Interviewer: What chemical problem does this site on ribosomal protein bL17 from Flavobacteriales pose for an antibody Fv?

Designer: Its helices and adjoining loop mix positively charged side chains with hydrophobic ones, so a binder has to accommodate charge while covering nonpolar surface. The structures and outcomes here are all computed predictions, untested by experiment.

Interviewer: The target sequence is: MRHRKKNNNLGVISSHRKSMLSNMASSLIKRKRIMTTLAKAKALRKYIEPLLTKSKKNTIHSRRIIFQYLNDKQSVLELFENISSKIYNRPGGYTRIIKTGFRVGDSSETAMIELVDYNKCLGF

The starting heavy and light sequences are: VH: QVQLVQSGAEVKKPGSSVKVSCKASGGSSNNADVSWVRQAPGQGLEYLGEVDLKSGLTNYNKKFKGRVTITADKSTSTAYMELSSLRSEDTAVYYCARSSDSDDYSVSDFAYWGQGTMVTVSS VL: DVVMTQSPLSLPVTLGQPASISCRSSQSLVDEKGNTLLNWFQQRPGQSPRRLIYKVSNRASGVPDRFSGSGSGTDFTLKISRVEAEDVGVYYCMQSELYPFTFGQGTKLEIK

Modelled complex:
């Protein structure tokens, strides 16, 4: 209730980070593979791996909870209709991060993050 | 305190579609799931699927997935169930049901039921 | 799909006598936390179903204490300690632990 503690800079930063991770997670679910910075790939892994585990229990409750993280109905549908069955027998480690070098200009380390069970992998 | 009011009885020809409504009032928006169950004359209860009124998210019994479409209108707190390609075997009372409120967790115990909608499929 | 099997399917009972209805699931309904979502419903003639018992043994609000539920794993029981005339109807068990949710066939309780 103390709105004096309502620091918009901190709240905006946290809100923007969550929105970024939500969008990236939805993109990863739809495309099965995305390119980003290494730091963002690691943050996305922490964000999405629990959601992938929760998708194994096919209930409307699980769909609602995951929707709060993805905020995208199509991504929730893809996760429950297609991805969950492909990952069902995997106990964890649903994603893989592959370092891809550095961006020209700003030297940020780049990476690809992908769903292990959708990408056989090698040489892309 | 939760009330579920359904649309009226329908008589339909084979091959057509029917859309039954279920208006929910009362209860917490956090537990705004509506489930659909049918009962053929003289027979037992059969679960069709569900929708979350708040988000519109659905889940279907695979037996009916190709013919049943369940939707929600959040602004009116109304769920809809549409059954297509009707056959005489689809003659039944169609119920909506809602589960009790609990700590943002749906337990699907069907604490509240609508009055039922008789759908008769005959030529 | 989990098959729920009730017995008996028809249950004539003398007023004031006890009644017992069995419900058996084709697979265990106990999750890793020990919760069991097994529910009982009553459907009086011409009426919608009404929840009697949820989570195996919890009596719903407004349900008389002559109704009780018990069981675990795959075997569940609904008991009525003293049947009254208003208890006539069909009783269903339903599991909501494993998707899709499934009902037993129903047990028709009648007064002899």

Numbering is sequential along each chain. What happens with heavy S55->R?

Designer: Heavy S55, in CDR-H2, rests against target F67. With arginine, predicted affinity rises sharply, and this design becomes the parent sequence. The new side chain lies against both F67 and R64 of the target, despite sharing the latter's charge. The pose shifts: heavy L57 reaches target K73, light E32 forms a salt bridge with target K54, and heavy N59 loses its hydrogen bond to target R63. The added packing may outweigh the repulsion.

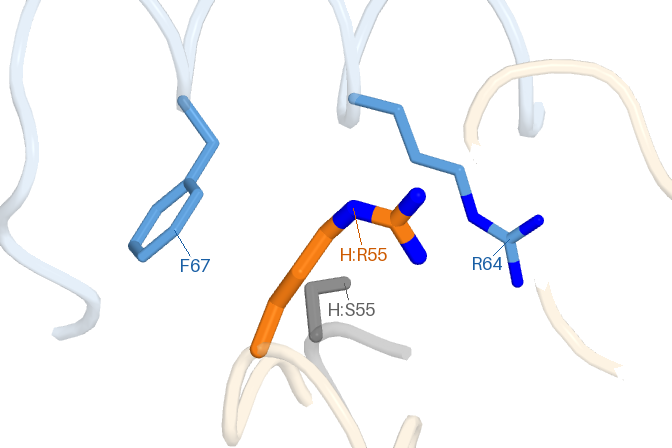
Heavy S55->R beside target R64 and F67, with the old side chain gray, the new one orange and target residues blue. Here and below, any dashes link polar atoms that lie close in one sampled model; the discussion ignores those that don't recur across predictions.

Interviewer: How does heavy S108->Y fare?

Designer: This CDR-H3 serine only grazes target I60. The design ranks far worse, so serine stays. Tyrosine presses against I60, but the pose shifts, and light Y99 loses target T59 while light E32 gains a salt bridge to target K57. The ring is probably too bulky to fit without disturbing its surroundings.

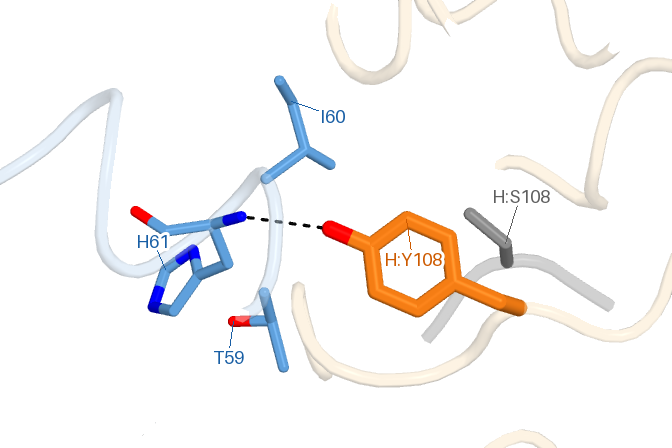
Heavy S108->Y near target T59, I60 and H61, with the old binder overlaid on the new pose.

Interviewer: And heavy S106->T, in the same loop?

Designer: The serine has a backbone hydrogen bond with target R64. Predicted binding is essentially unchanged, and the parent sequence stands. Threonine only brushes target I60 and R64. Light F101 gains contact with I60, while light E32 loses its bridge to target K54, so gains and losses may cancel.

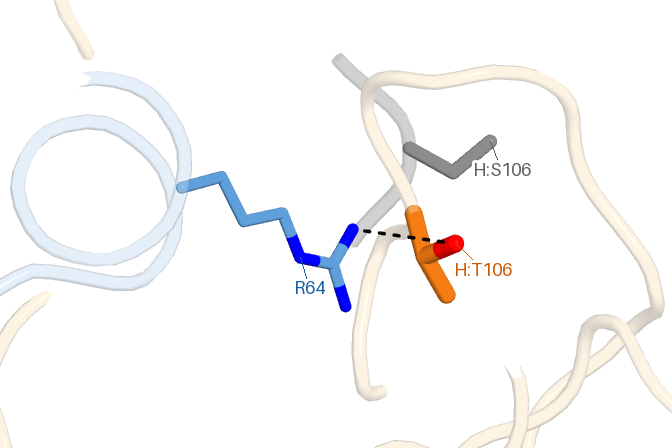
Heavy S106->T beside target R64.

Interviewer: What about heavy T58->L?

Designer: This CDR-H2 threonine makes a backbone hydrogen bond to target R63. Predicted binding is improved, and leucine joins the parent sequence. The backbone bond survives, heavy L57 gains packing against target R64, and the bridge from light E32 to target K54 goes. Leucine may suit the nonpolar surface of nearby target L77.

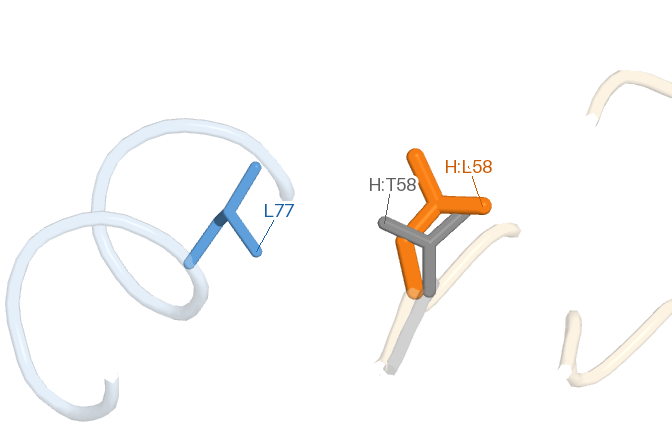
Heavy T58->L near target L77.

Interviewer: What does heavy S106->G do?

Designer: It replaces the serine whose backbone bonds with target R64. The design ranks about the same and is set aside. Glycine makes only faint contact with target I60 and R64, while light E32 gains a hydrogen bond to target H61. As with threonine, the backbone bond appears dispensable.

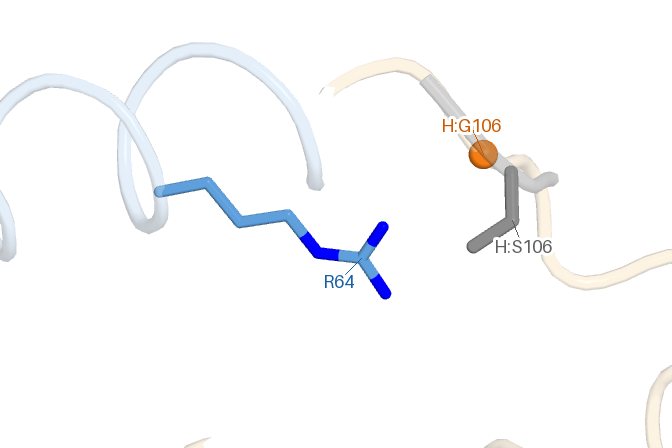
Heavy S106->G beside target R64.

Interviewer: And heavy S99->T?

Designer: This CDR-H3 serine has no lasting contact with the target. Predicted affinity holds about level, and serine remains. Threonine makes no consistent contact either, which probably explains the tolerance, although heavy S106 loses its backbone bond to target R64.

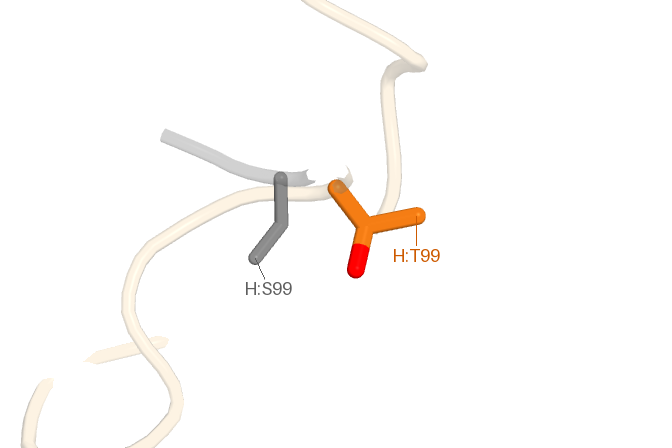
Heavy S99->T, with no target residue close enough to be drawn.

Interviewer: What comes of heavy D109->I?

Designer: This aspartate, also in CDR-H3, likewise lacks a stable target contact. Predicted affinity rises, and the substitution is carried forward. Isoleucine itself just skims target I60, but heavy D103 gains a salt bridge and a backbone hydrogen bond with target R64, and heavy Y105 settles against I60. Heavy L57 and S106 give up their contacts with R64. The benefit seems indirect, perhaps because trading a charge for a nonpolar group rearranges the loop.

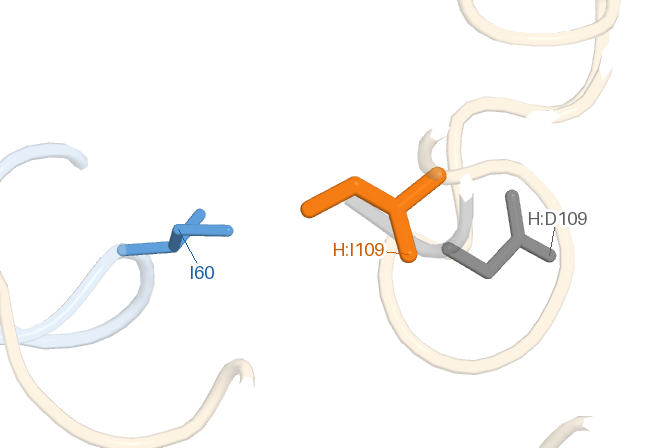
Heavy D109->I near target I60.

Interviewer: How about heavy D52->Q?

Designer: In CDR-H2, this aspartate forms a salt bridge with target R64. Predicted binding is about unchanged, and the parent sequence keeps aspartate. Glutamine scarcely meets target I60 and R64, and heavy D33 loses its own bridge to R64 too. Heavy D103 may supply enough countercharge without them.

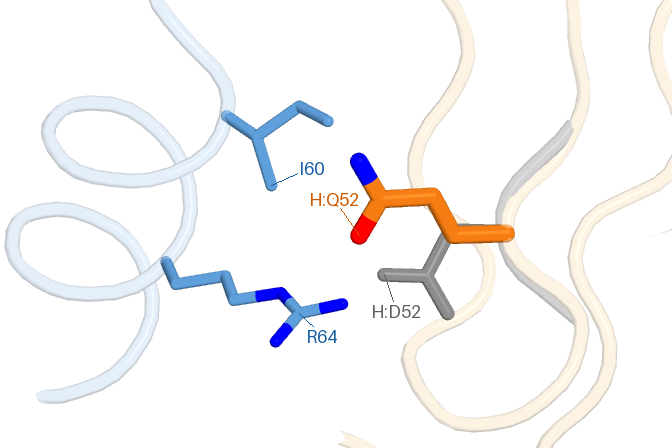
Heavy D52->Q near target I60 and R64.

Interviewer: What happens with light L98->I?

Designer: This CDR-L3 leucine leans on target K57. The ranking hardly moves, so leucine stays. Isoleucine has only glancing contact with target N58 and T59, and heavy L58 loses its packing against target L77. Neither lost contact appears essential here.

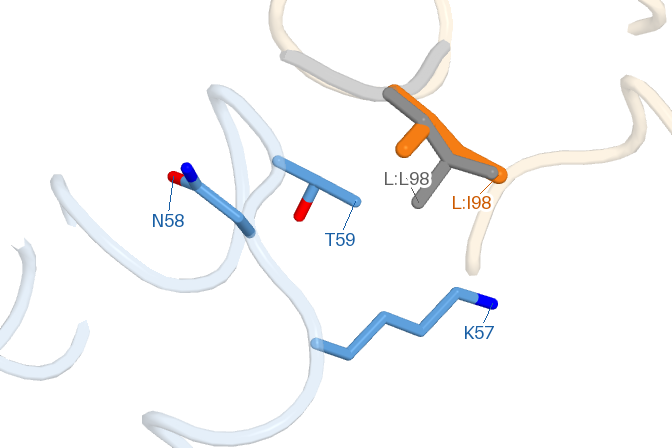
Light L98->I near target K57, N58 and T59.

Interviewer: And light E32->N?

Designer: The glutamate, in CDR-L1, sits against target H61. Predicted affinity stays much the same, and the substitution is not kept. Asparagine preserves that packing and adds a hydrogen bond to H61, which may only repay the cost of displacing water.

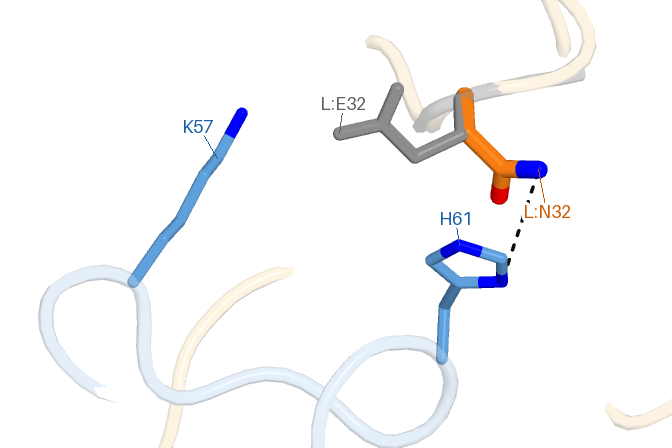
Light E32->N near target K57 and H61.

Interviewer: What about light E32->T?

Designer: Starting again from glutamate against target H61, this design ranks about level with the parent sequence, which stands. Threonine also touches H61 and hydrogen bonds to it. Together, the two variants suggest that this position needs no negative charge.

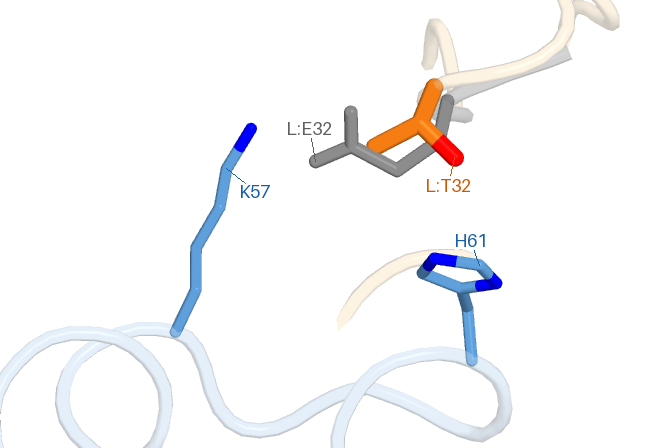
Light E32->T near target K57 and H61.

Interviewer: How does heavy Y105->S fare?

Designer: This CDR-H3 tyrosine covers target I60 and H61. Predicted binding is roughly unchanged, and tyrosine is retained. Serine merely grazes target R64, heavy D103 loses its salt bridge to that arginine, and heavy L57 regains contact with it. The contacts do not explain why losing the ring costs so little.

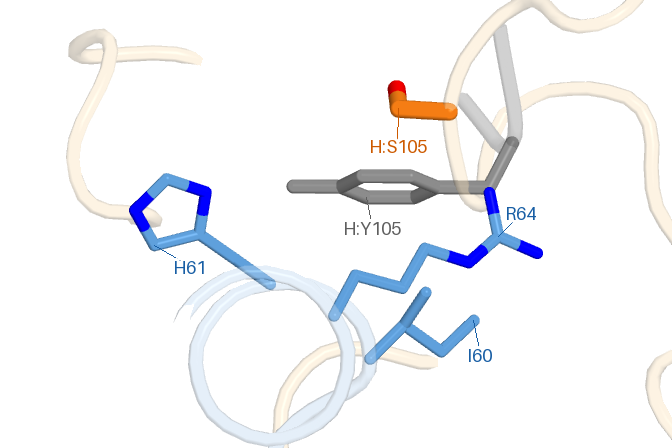
Heavy Y105->S near target I60, H61 and R64.

Interviewer: What does heavy R55->Y do?

Designer: The arginine lies against target F67 and the like-charged R64. Predicted affinity falls, so arginine stays. Tyrosine still contacts both, and heavy L57 gains R64, but heavy D103 loses both its salt bridge and its backbone bond to R64. A rigid ring may hold that target side chain less favorably than a flexible arginine does.

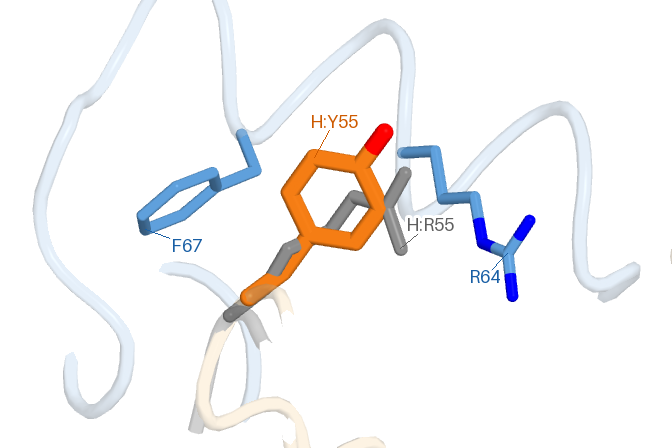
Heavy R55->Y beside target R64 and F67.

Interviewer: And heavy R55->D?

Designer: This reverses the charge of the arginine resting on target R64 and F67. Predicted binding is greatly reduced, and the parent sequence is kept. Aspartate touches only F67, forming no salt bridge with R64. Heavy D103 again loses both links to R64, though heavy Y60 gains contact with target L77. Since the short serine also ranks far below arginine, reach probably matters more here than complementary charge.

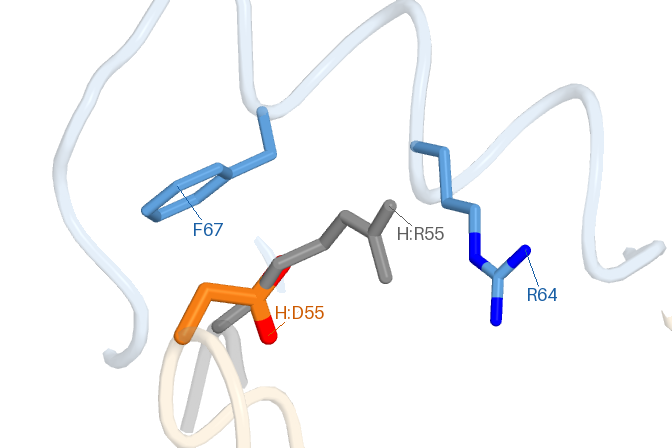
Heavy R55->D beside target R64 and F67.

Interviewer: What about heavy N59->Q?

Designer: In the parent sequence, this CDR-H2 asparagine lies against target R63 and hydrogen bonds to it. The design ranks about the same and is not adopted. Glutamine keeps both interactions and adds a hydrogen bond to target N58, so either amide seems to serve.

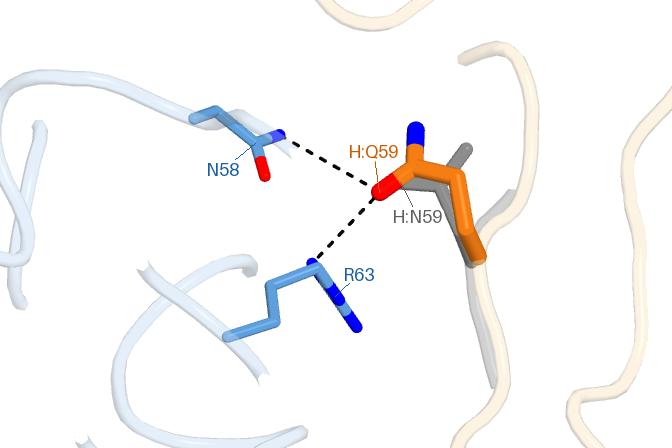
Heavy N59->Q near target N58 and R63.

Interviewer: Which design ranks best overall?

Designer: The one combining heavy S55->R, T58->L and D109->I. It ranks far better than the start, and its interface is predicted with confidence.

Its sequences are: VH: QVQLVQSGAEVKKPGSSVKVSCKASGGSSNNADVSWVRQAPGQGLEYLGEVDLKRGLLNYNKKFKGRVTITADKSTSTAYMELSSLRSEDTAVYYCARSSDSDDYSVSIFAYWGQGTMVTVSS VL: DVVMTQSPLSLPVTLGQPASISCRSSQSLVDEKGNTLLNWFQQRPGQSPRRLIYKVSNRASGVPDRFSGSGSGTDFTLKISRVEAEDVGVYYCMQSELYPFTFGQGTKLEIK

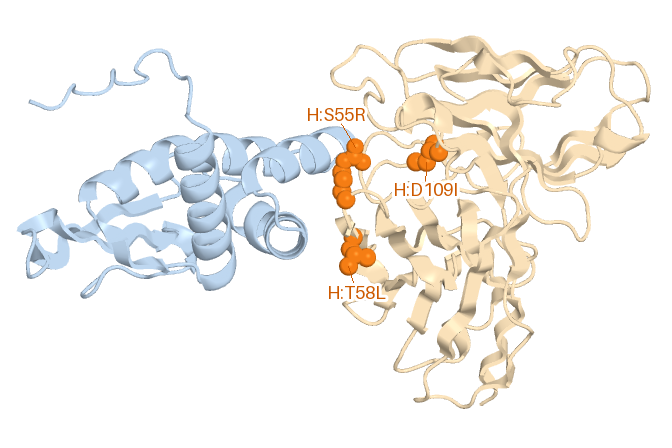
The whole final complex, with the target pale blue, the binder pale orange and side chains that differ from the start as orange spheres.

Interviewer: What does this target want from a binder?

Designer: The predictions favor a CDR-H2 that packs broadly: a long, flexible arginine at heavy 55 over target R64 and F67, leucine at heavy 58 against target L77, and an amide at heavy 59 for target R63. Heavy L57, never varied, spans target R63, F67, K73 and V76. Acidic heavy D33, D52 and D103 pair with target R64, though not every bridge seems necessary, and nonpolar isoleucine is favored over aspartate at heavy 109.

The modelled light chain adds E97 against target K57, and aromatic Y99 and F101 around target I60, all likewise unvaried. Light 32 and 98 and heavy 99, 105 and 106 tolerate the substitutions described, and extra hydrogen bonds alone bring no clear gain. The predictions argue against a bulky ring at heavy 108, and against tyrosine or, especially, a short side chain at heavy 55, even one whose charge complements the target's.